Biochemist: An arginine sits on one helix of this site, near a strand and a glycine-proline loop. The target is a Rhizobium protein containing an arginyl tRNA synthetase N-terminal domain: MSVKSAALAALASAYKLNGLEAAPSVVRSTKPEFGDLQCNDMMPLAKAAGKTARELAASVATAAHHDVFEDVSVAGPGFLNFRLSNETIAQRRQLCWEIPR

The starting binder is an antibody Fv: VH: EVKLVESGPELKKPGETVKISCKASGFTSTDGMINWVKQAPGKGLKWMGWIDLDTGKPTYADDFKGRFAFSLETSASTAYLQINNLKNEDTATYFCARNEYYTDNFEYWGQGTTLTVSS VL: DIVMTQAPATLSVTPGDRVSLSCRASQSIGRQLYWYQQKSHESPRLLLKYASTRLSGIPSRFSGSGSGSDFTLTINSVEPEDVGMYYCQNAFSLPLTFGGGTKLEIK

How do they meet?

Structural biologist: The structures are computed, as is every verdict on whether a substitution helps, harms or maintains binding; nothing is measured. Numbering runs sequentially along each chain. That arginine, target Arg54, forms a salt bridge with heavy-chain Asp104 and hydrogen bonds with the backbone of light-chain Ala91 and Phe92. CDR-H3 also covers target Phe34, Pro77 and Phe79.

Biochemist: What do light-chain G30F and L94I do?

Structural biologist: This candidate ranks higher and becomes the best design so far. In CDR-L1, glycine has no stable contact, whereas phenylalanine reaches target Ala61, Thr62 and Val72. In CDR-L3, position 94 trades target Arg54 for Glu55. The added nonpolar packing plausibly helps, but neither substitution is tested alone.

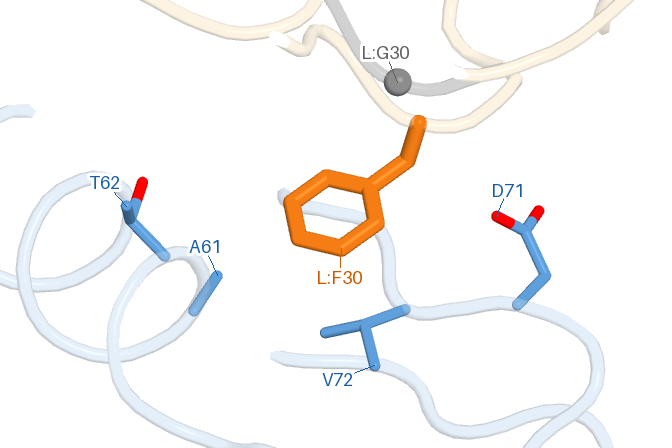
Light-chain G30F, with the old side chain gray, the new one orange, and target Ala61, Thr62, Asp71 and Val72 blue. These views use one predicted model apiece and draw its polar contacts as dashes; the text goes by what most predictions agree on, which may be fewer bonds.

Biochemist: And heavy-chain Y101V with T103K, in CDR-H3?

Structural biologist: The pair comes out far behind in the prediction, with no reliable placement. Tyr101 lies against target Pro77 and Phe79, and Thr103 against target Phe34. Valine may lack the reach, and lysine brings charge to a nonpolar contact.

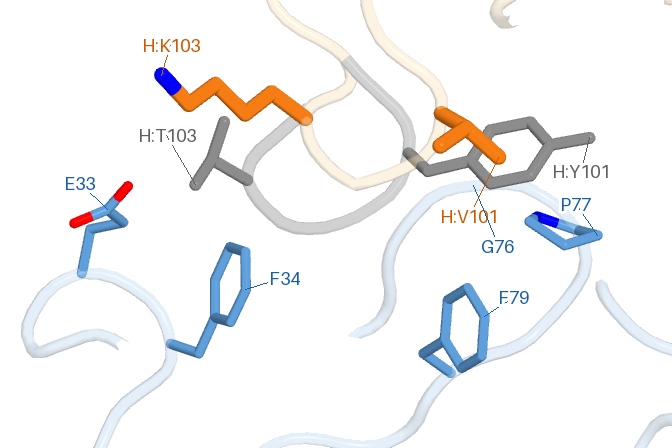
Heavy-chain Y101V and T103K with target Phe34, Gly76, Pro77 and Phe79.

Biochemist: What about light-chain I94F and L96V?

Structural biologist: That candidate is much less likely to bind, by the model. Beforehand, Ile94 meets target Glu55 and Leu96 grazes target Arg54. The substitutions redistribute bulk within CDR-L3, but the resulting complex is too uncertain to explain the loss.

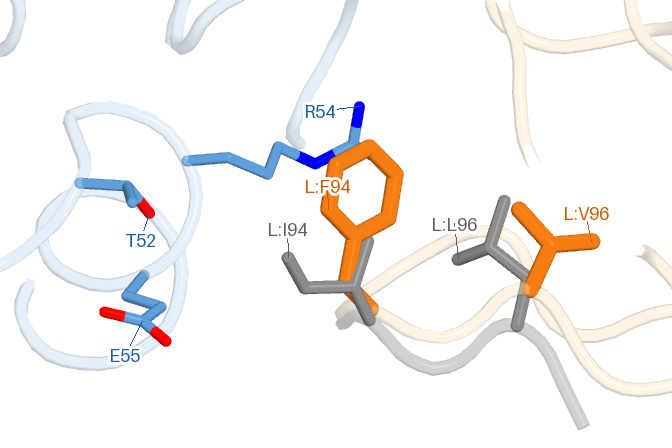
Light-chain I94F and L96V near target Thr52, Arg54 and Glu55.

Biochemist: How does heavy-chain T103G fare with light-chain F30A?

Structural biologist: It ranks far lower, without a trustworthy structure. Glycine removes the side chain touching target Phe34, and alanine removes the ring against target Ala61, Thr62 and Val72. Losing either patch of packing could be responsible.

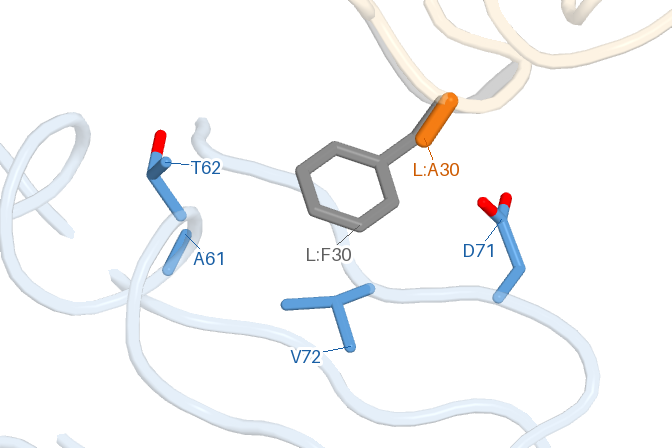
Light-chain F30A, overlaid on the earlier pose, with target Ala61, Thr62 and Val72.

Biochemist: And heavy-chain Y102R with light-chain Y50M?

Structural biologist: Together they are predicted to stabilize the complex, and both carry forward. Arginine keeps the tyrosine's packing against target Phe34 and Phe79 and adds a hydrogen bond to target Asn40. A long side chain with a polar tip seems suited to that mixed surface. In CDR-L2, methionine just brushes target Ser73, where the tyrosine by now has no lasting contact. Their separate contributions are unknown.

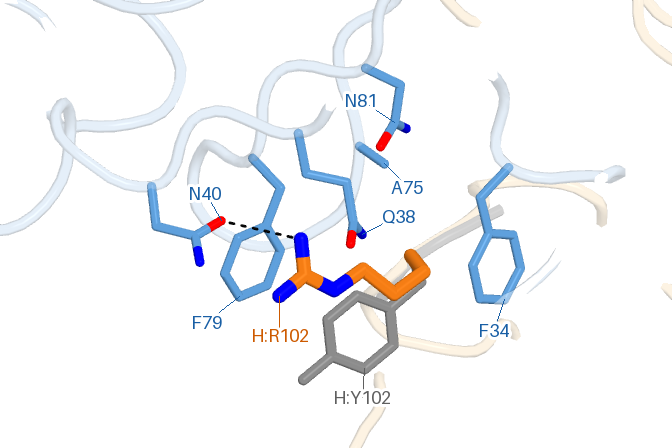
Heavy-chain Y102R among target Phe34, Gln38, Asn40 and Phe79.

Biochemist: What happens with heavy-chain R102Y and D104N?

Structural biologist: The candidate is far inferior by the score and cannot be placed with confidence. Tyrosine undoes the arginine that bonds to target Asn40. Asp104 pairs with target Arg54 and hydrogen-bonds to the backbone of target Gly76; asparagine is similar in size but neutral, so it cannot keep the salt bridge.

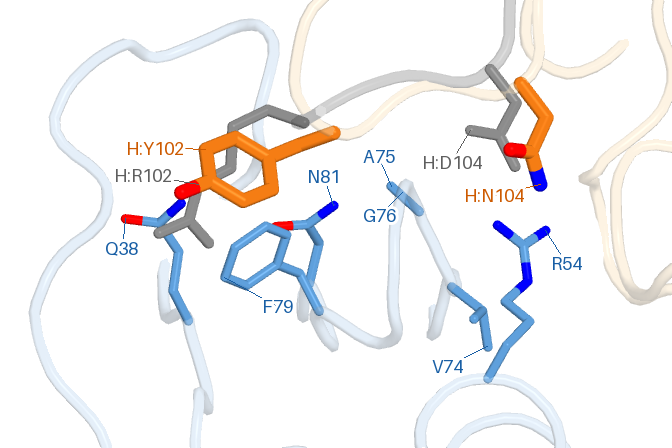
Heavy-chain R102Y and D104N, overlaid on the earlier pose, with target Arg54, Gly76 and Phe79.

Biochemist: How about heavy-chain Y101W and light-chain F92G?

Structural biologist: They rank much lower, and their contacts are uncertain. Tryptophan may be too bulky for the tyrosine's place beside target Pro77 and Phe79. Glycine strips away the ring covering target Ala58, Ala61 and Val74, and may loosen a backbone that holds target Arg54.

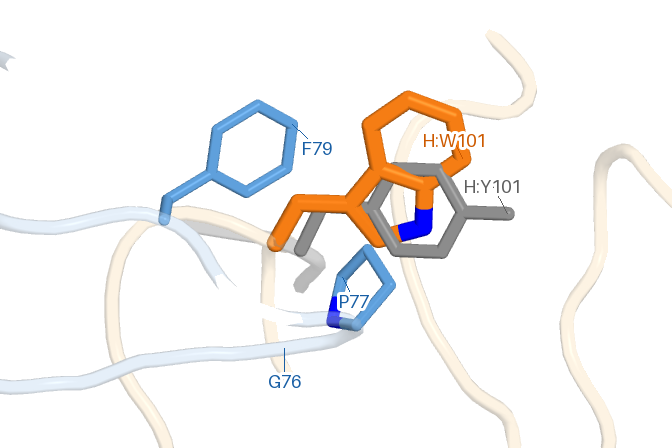
Heavy-chain Y101W beside target Gly76, Pro77 and Phe79.

Biochemist: What of heavy-chain M33I and R102E?

Structural biologist: This candidate comes out behind in the prediction. In CDR-H1, methionine rests on target Gly76 and Pro77, while isoleucine makes no consistent contact. Glutamate still lies against target Phe34 and Phe79 but lacks the bond to target Asn40, hinting that arginine offers more than packing.

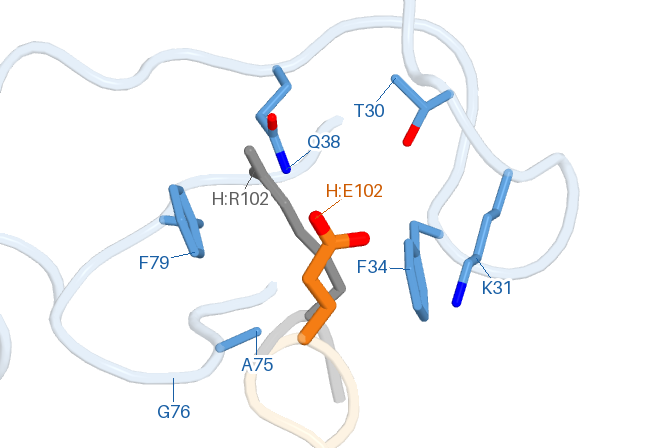
Heavy-chain R102E with target Lys31, Phe34, Gln38 and Phe79.

Biochemist: And heavy-chain R102I with light-chain F92V?

Structural biologist: They are predicted to destabilize the complex greatly, and no dependable arrangement emerges. Isoleucine's side chain cannot hydrogen-bond to target Asn40, and valine is probably too short to span target Ala58, Ala61 and Val74 as phenylalanine does.

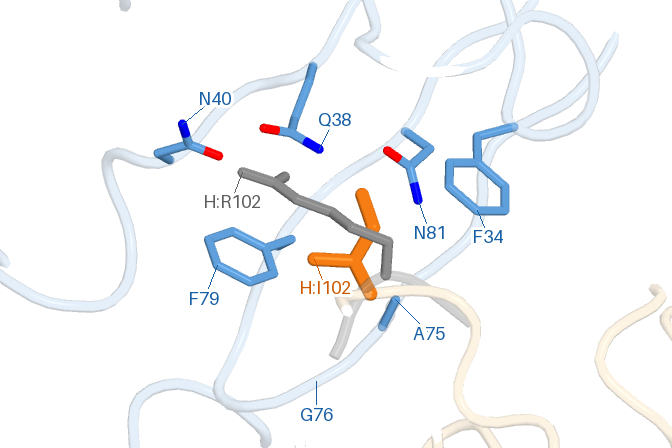
Heavy-chain R102I with target Phe34, Gln38, Asn40 and Phe79.

Biochemist: What do light-chain R31S and F92Y give?

Structural biologist: A candidate that ranks far lower. Serine replaces the arginine's salt bridge to target Asp71 with a hydrogen bond. Tyrosine keeps the backbone bond to target Arg54 and adds bonds to target Thr62 and the Ala58 backbone, but leaves target Ala61 and Val74. The new hydrogen bonds apparently fail to repay the lost charge pairing and nonpolar contact.

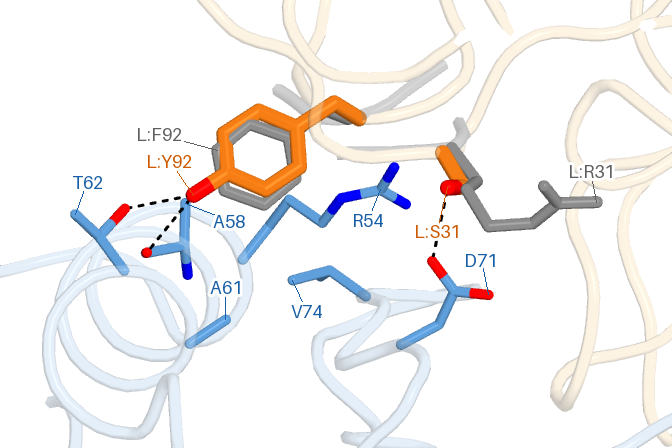
Light-chain F92Y and R31S with target Arg54, Ala58, Thr62, Asp71 and Val74.

Biochemist: How do heavy-chain D104G and light-chain F92L compare?

Structural biologist: By the model, the antibody is far less likely to bind, and its position is unresolved. Both original residues engage target Arg54. Glycine deletes the salt bridge, while leucine offers less surface to target Ala58, Ala61 and Val74.

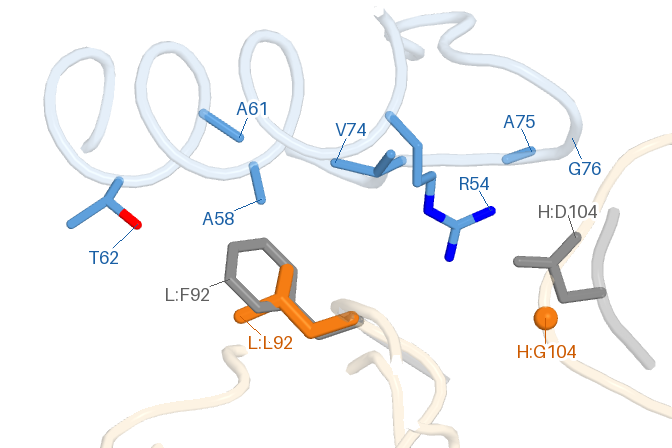
Light-chain F92L and heavy-chain D104G, overlaid on the earlier pose, with target Arg54, Ala58, Val74 and Gly76.

Biochemist: And heavy-chain D104P with light-chain A91I?

Structural biologist: They come out far behind, again without a credible predicted complex. Proline removes the charge facing target Arg54 and constrains CDR-H3. Alanine bonds to that same arginine through its backbone, and the larger isoleucine may crowd the spot.

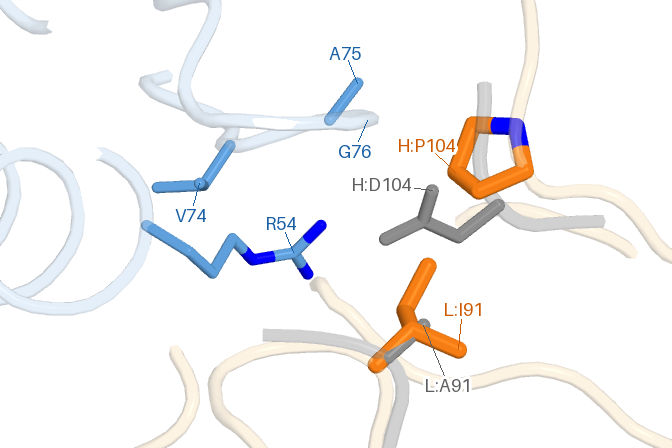
Heavy-chain D104P and light-chain A91I, overlaid on the earlier pose, with target Arg54, Val74, Ala75 and Gly76.

Biochemist: What about light-chain I94L and L96F?

Structural biologist: This candidate is superior by the score and becomes the best design so far. Position 94 by now touches target Arg54, and the restored leucine keeps that contact. At 96, phenylalanine lies against the arginine that leucine only skims. Aromatic rings suit arginine's flat, charged end, which may explain the gain, though the ring is not tested alone. Contacts also shift elsewhere: heavy-chain Arg102 gains target Gln38, while light-chain Phe30 and Phe92 leave target Ala61.

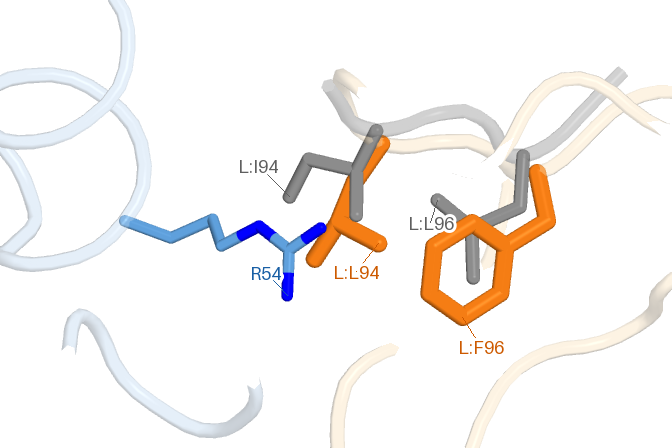
Light-chain I94L and L96F beside target Arg54.

Biochemist: How do heavy-chain M33L and Y101M fare?

Structural biologist: They rank about level with the best design so far and are not kept. Leucine only brushes target Gly76, giving up the packing there and on target Pro77. Methionine at 101 still covers target Pro77 and Phe79, though the backbone hydrogen bond to target Gly76 disappears. Neither that bond nor a ring seems essential here.

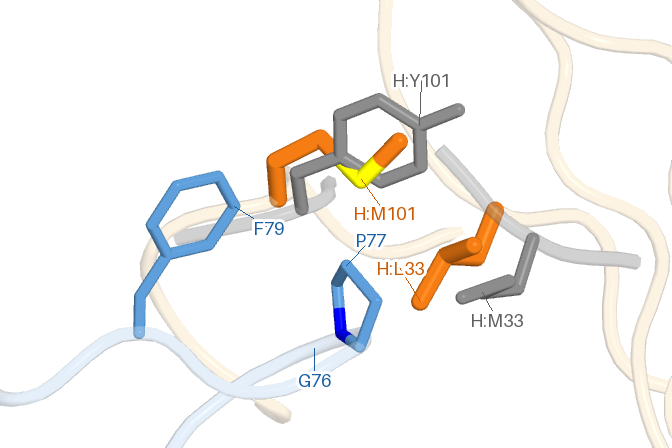
Heavy-chain Y101M and M33L with target Gly76, Pro77 and Phe79.

Biochemist: And heavy-chain Y101F with light-chain A91V?

Structural biologist: The pair ranks far lower. Phenylalanine keeps target Pro77 and Phe79 and loses the bond to target Gly76, just as methionine does without an overall penalty. That casts suspicion on valine, which retains the backbone bond to target Arg54 but may nudge the loops. Heavy-chain Arg102 also loses target Gln38 and Asn40, although the cause is not isolated.

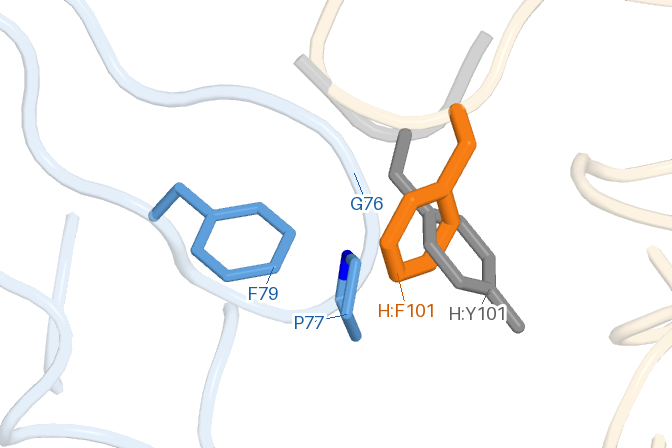
Heavy-chain Y101F beside target Gly76, Pro77 and Phe79.

Biochemist: Which design is best overall?

Structural biologist: The one carrying heavy-chain Y102R and light-chain G30F, Y50M and L96F, with light-chain Leu94 restored. It ranks far above the start, and its predicted interface is confident: VH: EVKLVESGPELKKPGETVKISCKASGFTSTDGMINWVKQAPGKGLKWMGWIDLDTGKPTYADDFKGRFAFSLETSASTAYLQINNLKNEDTATYFCARNEYRTDNFEYWGQGTTLTVSS VL: DIVMTQAPATLSVTPGDRVSLSCRASQSIFRQLYWYQQKSHESPRLLLKMASTRLSGIPSRFSGSGSGSDFTLTINSVEPEDVGMYYCQNAFSLPFTFGGGTKLEIK

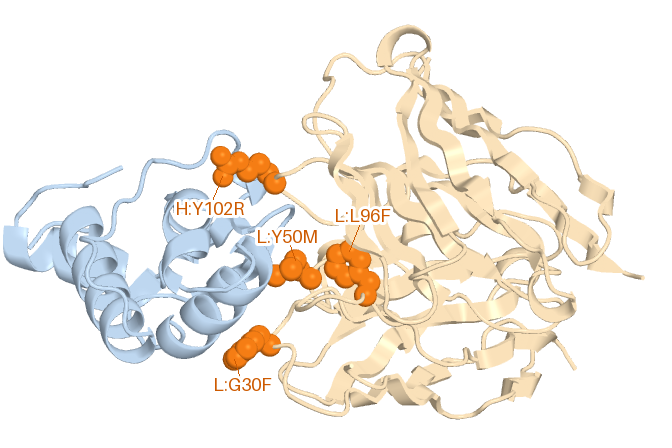
The whole final complex, with the target pale blue, the binder pale orange and side chains that differ from the start as orange spheres.

Biochemist: So what does this target want from a binder?

Structural biologist: The substitutions come in pairs, so individual preferences are inferences. The predictions favor surrounding target Arg54 with a negative charge at heavy-chain 104, backbone hydrogen bonds from light-chain 91 and 92, and packing from light-chain Leu94 and Phe96. They favor phenylalanines at light-chain 30 and 92 along the target helix, and light-chain Arg31 opposite target Asp71. Around target Phe34, Pro77 and Phe79, they favor heavy-chain Arg102 and Thr103, with tyrosine or perhaps methionine at heavy-chain 101. They argue against neutralizing heavy-chain Asp104, enlarging light-chain Ala91, replacing light-chain Phe92, or trimming the side chains that cover the target's nonpolar patches.